Client: The target is an acylphosphatase from Rhodospirillales, with this sequence: MSARRIVISGKVQGVWYRAWTMSEANKRGLKGWVRNLATGEVEALFAGPVTRIEEMVDLCRQGPPLAKVTGIESFDADEPDENGFHQWPDA

The starting nanobody, numbered sequentially along its chain, is: QVQLVESGGGLVRPGGSLRLSCAASGSSFSDYAMGWYRQAPGKQRELVARIRTDGSIYYADSVKGRFTISRDNAKNAVYLQMNSLKPEDTAVYYCNALTVRRRLLEYWGQGTQVTVSS

Consultant: All structures and binding outcomes here are computed predictions, not measurements.

Client: The first mutant is Arg52Tyr in CDR2, where the arginine rests against target Glu55 and forms a salt bridge with Asp58. Does it retain, exceed or fall short of the starting binding?

Consultant: It exceeds it in the prediction and becomes the reference. Tyrosine hydrogen-bonds to target Asp58 and lies across Thr51, Glu54, Glu55 and Asp58, while binder Thr53 and Asp54 gain bonds to the target. Broader coverage of this helix may outweigh the lost salt bridge.

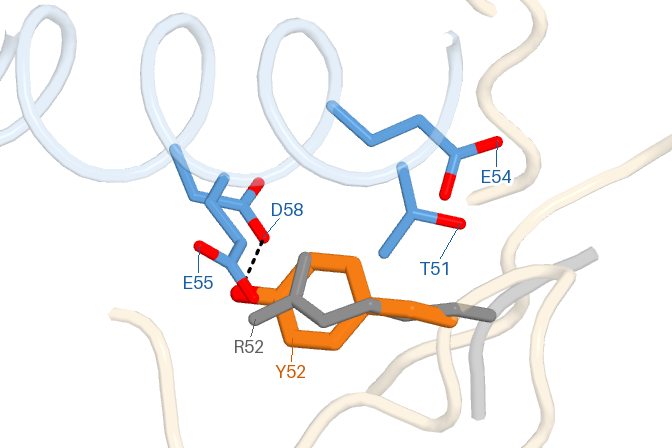
Arg52Tyr beside target Thr51, Glu54, Glu55 and Asp58, with the old side chain gray, the new one orange and target residues blue. Dashes in these pictures mark polar contacts in a single prediction; only those that persist from model to model count as bonds in the text.

Client: In CDR3, Leu98 contacts target Glu54 and Val57, and Arg102 makes a backbone hydrogen bond to target Arg4. Is Leu98Trp with Arg102Gln harmful or helpful?

Consultant: Harmful, as modelled. Tryptophan adds a hydrogen bond to target Asp58 and glutamine keeps the backbone bond, but binder Ala33, Tyr37 and Gln44 lose packing. The larger ring may unsettle the fit, though the substitutions aren't separated.

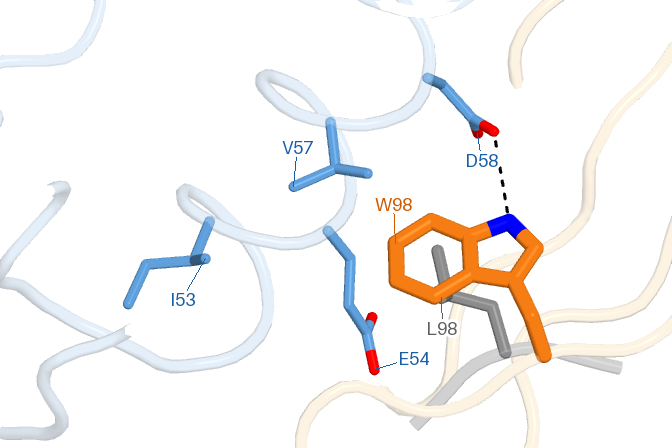
Leu98Trp near target Ile53, Glu54, Val57 and Asp58.

Client: In CDR2, Thr53 hydrogen-bonds to target Thr51 and Glu54, Asp54 engages target Thr51 and Arg52, and Ser56 only grazes the helix. Do Thr53Lys, Asp54Leu and Ser56Asn make the binder stick better?

Consultant: No, predicted binding is far worse, with no reliable placement on the target. Losing the short polar side chains at 53 and 54 may undo the loop's bonding.

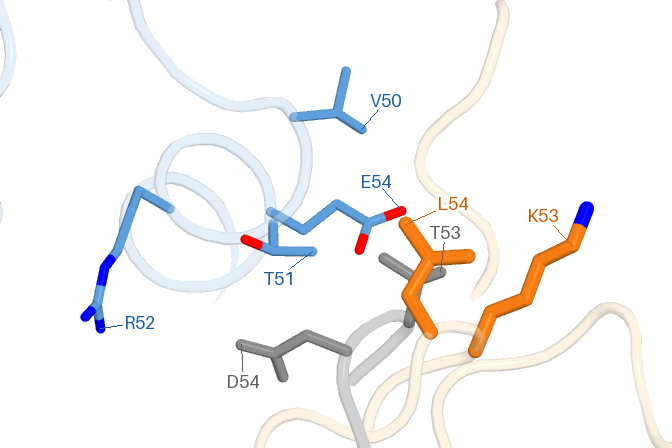
Thr53Lys and Asp54Leu near target Thr51, Arg52 and Glu54.

Client: Could Arg102Trp alone boost binding, at that backbone contact with target Arg4?

Consultant: No, binding likely stays level, and the reference is unchanged. Tryptophan keeps the bond, though a few CDR2 contacts slip. A backbone bond plausibly tolerates very different side chains.

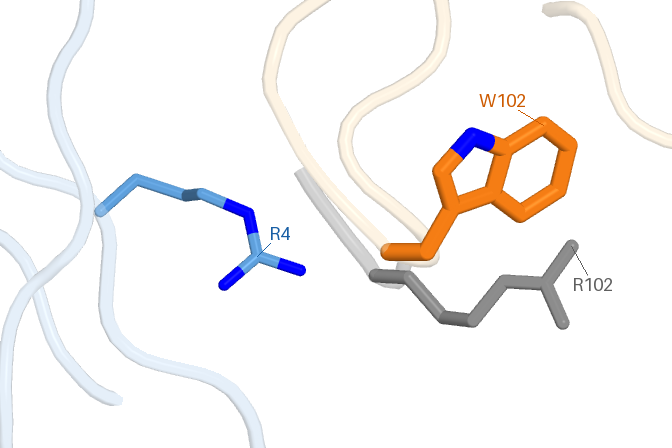
Arg102Trp beside target Arg4.

Client: Binder Arg50 in CDR2 forms a salt bridge with target Asp58. Val100 in CDR3 nestles against target Val50, Ile53 and Glu54, its backbone bonded to Arg4. What's the likely effect of Arg50Ser with Val100Trp?

Consultant: Likely a large loss, and no convincing complex emerges. Serine gives up the charge pair, and tryptophan may overfill the valine's site. Either could be responsible.

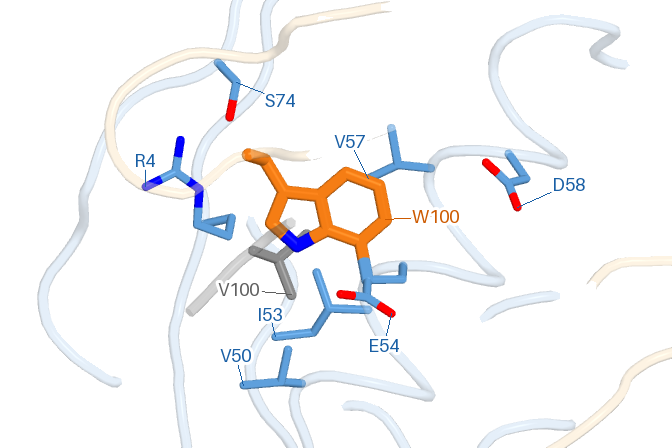
Val100Trp among target Arg4, Val50, Ile53 and Glu54.

Client: Binder Asp54 contacts target Thr51 and Arg52, and the backbone of Arg101 bonds to target Arg4. Does Asp54Thr with Arg101Gly retain, exceed or fall short of the reference?

Consultant: It falls far short in the prediction, with no dependable binding mode. Threonine cannot form the salt bridge to target Arg52, and glycine may make CDR3 too flexible.

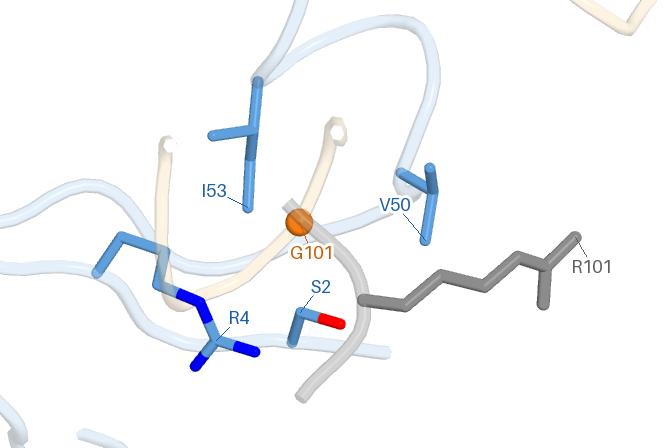
Arg101Gly near target Ser2, Arg4, Val50 and Ile53, overlaid on the reference pose.

Client: Is Leu98Trp with Val100Glu harmful or helpful? Both original residues pack against the target helix around Glu54.

Consultant: Very harmful in the model, which cannot place the binder confidently. Trp98 still allowed a complex earlier, so I suspect the glutamate, which would put negative charge beside hydrophobic residues and target Glu54.

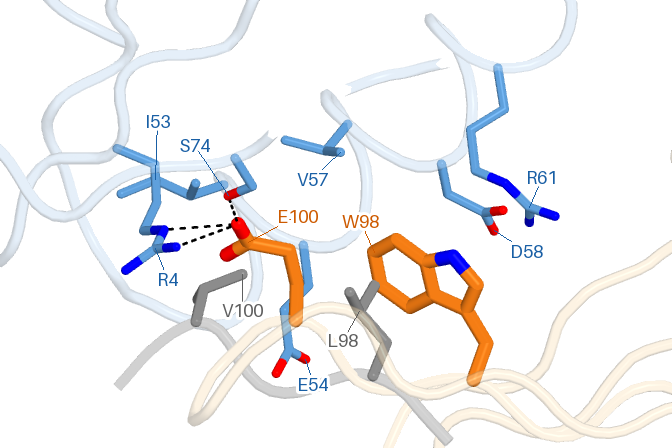
Val100Glu and Leu98Trp near target Ile53, Glu54, Val57 and Asp58.

Client: Tyr52 covers the helix and bonds to target Asp58, while Arg103 in CDR3 just brushes target Arg4. Do Tyr52Arg and Arg103Thr improve binding?

Consultant: No, predicted binding drops sharply. The restored arginine packs only against target Glu55, and the bonds that binder Thr53 and Asp54 had gained disappear. Thr103 remains peripheral. Undoing the first substitution probably explains at least part of this.

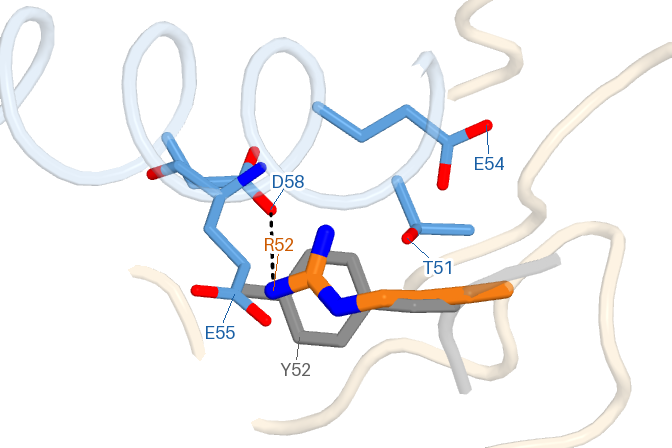
Tyr52Arg beside target Thr51, Glu54, Glu55 and Asp58.

Client: Could Tyr52Trp, Ser56Pro and Arg103Ser boost binding? Of the three original residues, only the tyrosine makes substantial contact, along the target helix.

Consultant: No, they likely reduce it greatly, leaving no trustworthy pose. Tryptophan may be too bulky, or proline may distort CDR2.

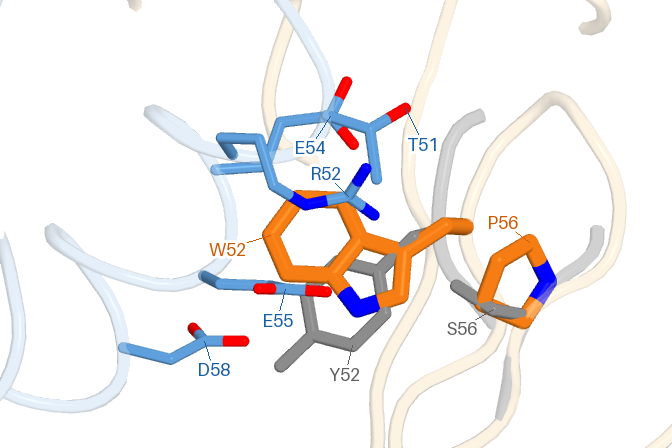
Tyr52Trp and Ser56Pro near target Thr51, Arg52, Glu55 and Asp58, overlaid on the reference pose.

Client: What's the likely effect of Tyr52Thr with Leu98Ser? The tyrosine spans target Thr51 to Asp58, and the leucine meets Glu54 and Val57.

Consultant: Likely a large loss, without a well-defined complex. Both side chains shrink and become more polar, which probably strips packing from the helix.

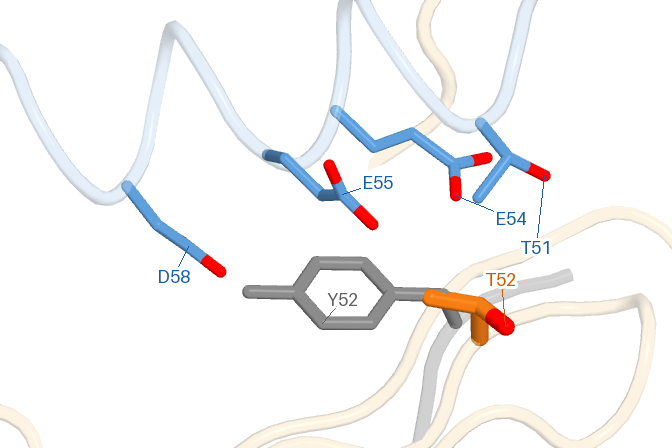
Tyr52Thr near target Thr51, Glu54, Glu55 and Asp58, overlaid on the reference pose.

Client: Binder Arg50 pairs with target Asp58, and Val100 sits against target Val50 and Ile53. Does Arg50Leu with Val100His retain, exceed or fall short of the reference?

Consultant: It is predicted to fall far short, and its placement is uncertain. The salt bridge is impossible, and a polar ring may suit the valine's site poorly.

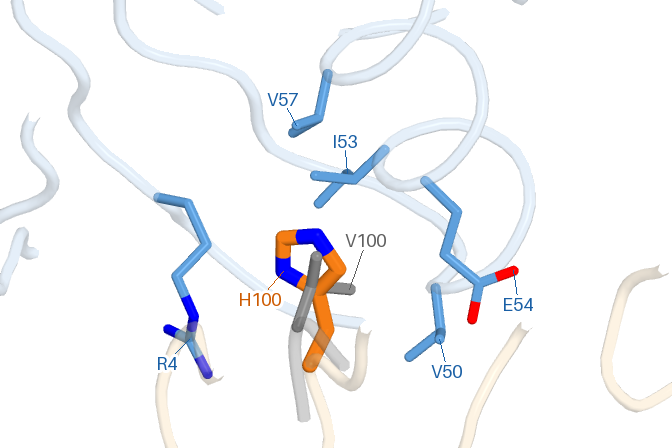
Val100His near target Arg4, Val50, Ile53 and Glu54, overlaid on the reference pose.

Client: Is Arg50Leu alone harmful or helpful, at that contact with target Asp58?

Consultant: Severely harmful in the prediction, again with no reliable pose. This substitution suffices for the loss, suggesting that the salt bridge is an anchor. It also means the previous mutant says little about His100.

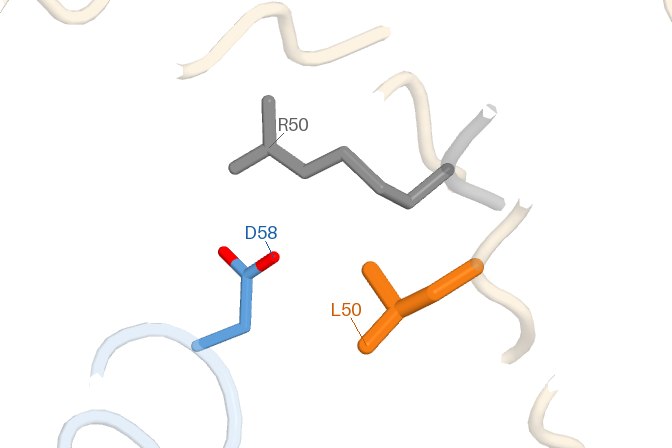
Arg50Leu beside target Asp58.

Client: In CDR3, Arg101 bonds through its backbone to target Arg4, and Leu105 has no stable target contact. Do Arg101Thr and Leu105Ala make the binder stick better?

Consultant: Yes, predicted binding improves, and this mutant becomes the reference. Threonine keeps the bond and adds packing against target Val50, while alanine makes no steady contact. Binder Tyr52 and Thr53 each lose a contact. The new packing could help, as could an indirect effect of Ala105 on the loop.

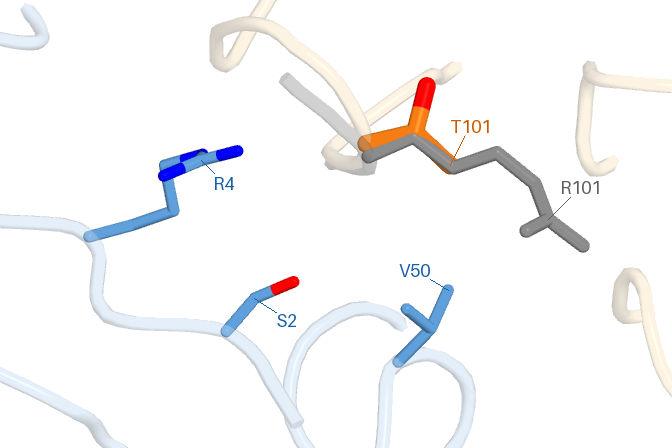
Arg101Thr near target Ser2, Arg4 and Val50.

Client: Could Thr99Ile, Thr101Arg and Arg102Tyr boost binding? Thr99 has no lasting target contact, residues 101 and 102 make backbone bonds to target Arg4, and Thr101 also touches target Val50.

Consultant: Yes, they likely boost it, and all three enter the reference. Arg101 keeps its bond but loses the packing, Tyr102 only skims target Arg4, and Ile99 has no steady contact. Binder Leu104 now packs against target Arg4. The contacts explain little, though a subtly reshaped CDR3 is possible.

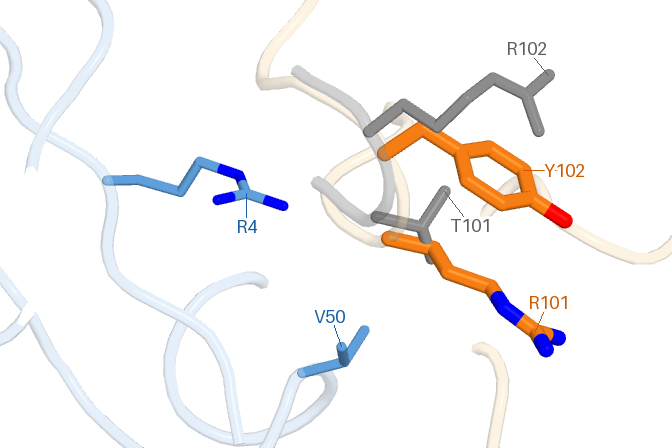
Thr101Arg and Arg102Tyr near target Arg4 and Val50.

Client: What's the likely effect of Tyr52Leu? The tyrosine now lies against target Thr51, Glu54 and Glu55 and bonds to Asp58.

Consultant: Likely a gain, making it the reference. Leucine packs only against target Glu55, while framework Gln44 picks up target Lys68. So the hydrogen bond appears dispensable here. A smaller uncharged side chain may let the binder seat better, but the local contacts don't explain the gain.

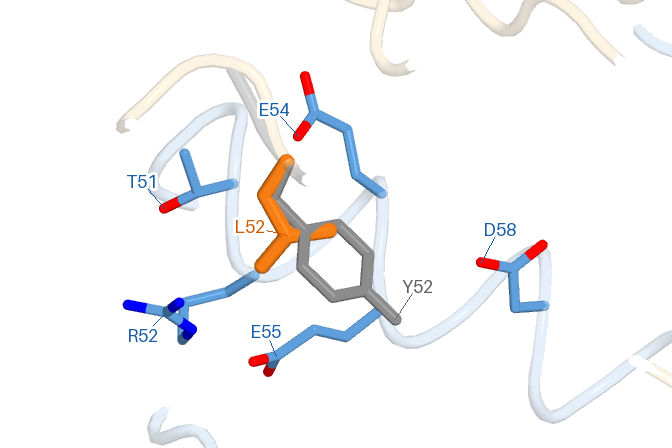
Tyr52Leu near target Thr51, Glu54, Glu55 and Asp58.

Client: Leu52 touches target Glu55, and Ala105 has no steady partner. Does Leu52Tyr with Ala105Leu retain, exceed or fall short of the reference?

Consultant: It falls far short, as computed. Tyrosine recovers its helix contacts, and binder Thr53 and Tyr102 gain hydrogen bonds, so added contacts are no guarantee of improvement. Both substitutions reverse changes from earlier improved mutants, and Leu105 may matter despite making no stable contact.

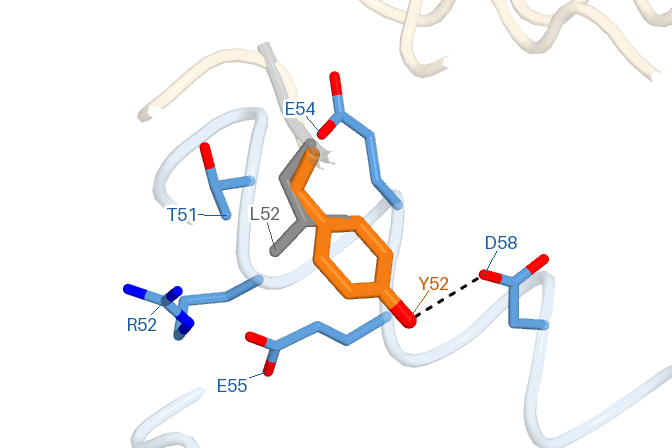
Leu52Tyr near target Thr51, Glu54, Glu55 and Asp58.

Client: In CDR3, Arg103 grazes target Arg4, and Leu104 packs against target Arg4, Val57 and Ser74, with a backbone bond to Ser74. Glu106 pairs with target Arg61 but lies near Asp58. Are Arg103Asp, Leu104Trp and Glu106Tyr harmful or helpful?

Consultant: Very harmful in the model, with no credible pose. Tryptophan may crowd the leucine's site, and tyrosine removes a salt bridge along with any repulsion from target Asp58.

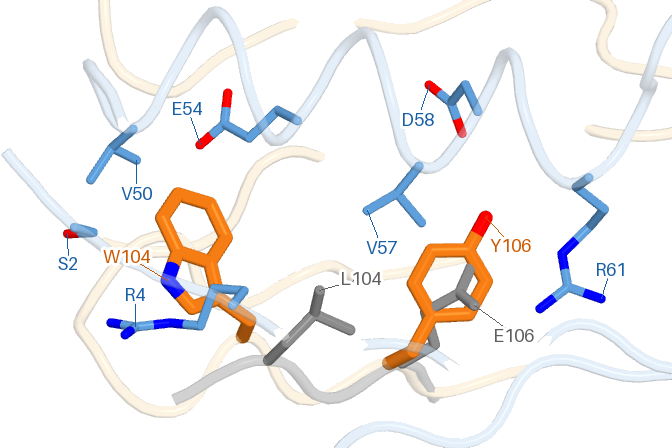
Leu104Trp and Glu106Tyr near target Arg4, Val57, Asp58 and Arg61, overlaid on the reference pose.

Client: Binder Asp54 now rests against target Thr51. Does Asp54Glu improve binding?

Consultant: No, predicted binding is far worse. The binder adopts a different pose, in which the glutamate has no steady target contact. The charge is unchanged, so aspartate's exact size and shape probably matter.

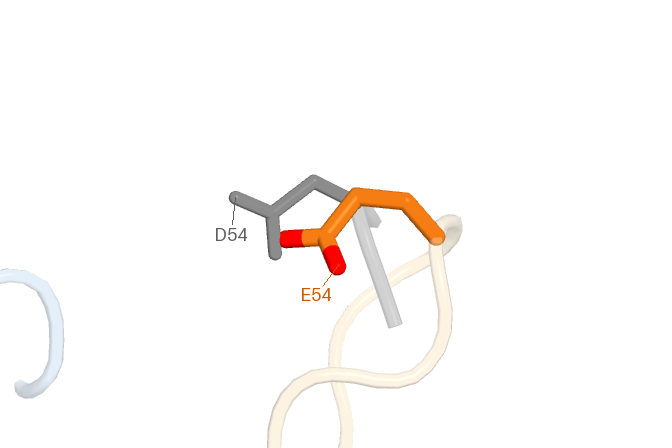
Asp54Glu, with the reference binder laid onto the mutant's pose and no target residue near enough to draw.

Client: Could Arg50Tyr, Thr53Val and Leu98Val boost binding? The arginine pairs with target Asp58, the threonine hydrogen-bonds to target Glu54, and the leucine contacts target Glu54 and Val57.

Consultant: No, they likely reduce it heavily, and no dependable complex forms. Losing Arg50 could be enough, as before, but the valines also remove a hydroxyl and shorten a packing side chain.

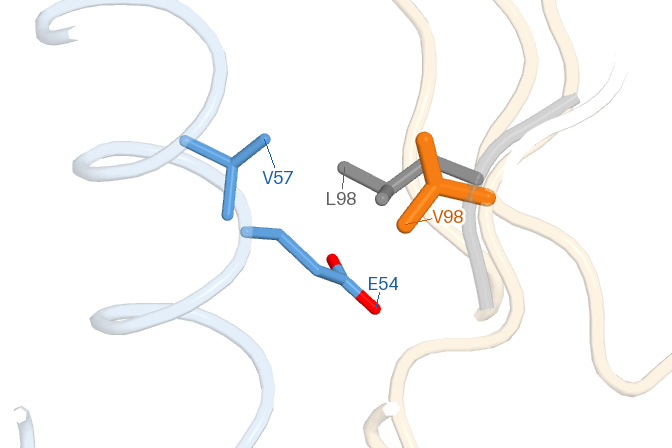
Leu98Val near target Glu54 and Val57, overlaid on the reference pose.

Client: Which design is best overall?

Consultant: The reference established by Tyr52Leu. It differs from the start by Arg52Leu, Thr99Ile, Arg102Tyr and Leu105Ala, and is predicted to bind far better, with a confidently modelled interface. Its sequence is: QVQLVESGGGLVRPGGSLRLSCAASGSSFSDYAMGWYRQAPGKQRELVARILTDGSIYYADSVKGRFTISRDNAKNAVYLQMNSLKPEDTAVYYCNALIVRYRLAEYWGQGTQVTVSS

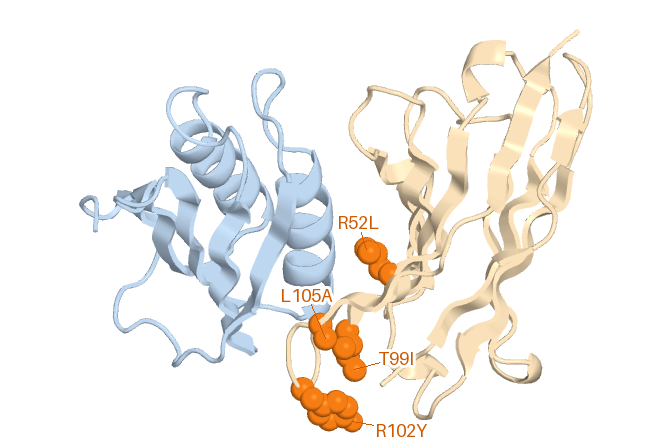
The final complex, with the target pale blue, the binder pale orange and side chains that differ from the start as orange spheres.

Client: What does this target want from a binder?

Consultant: The predictions favor a close fit to the target's acidic helix and its neighboring strands. The clearest preferences, from single substitutions, are binder Arg50 opposite target Asp58, the short Asp54 against target Thr51, and an uncharged residue at binder position 52, where leucine does best.

The combined mutants suggest, less firmly, keeping Thr53 to bond with target Glu54, modest hydrophobic side chains at binder positions 98, 100 and 104, and Glu106 opposite target Arg61. CDR3's backbone bonds to target Arg4 and Ser74 persist, while the side chains at 101 and 102 have some freedom.

The predictions argue against removing the charge at binder position 50, lengthening Asp54, or putting bulky rings or charge at the CDR3 packing sites. They also caution against judging a design by its added contacts alone.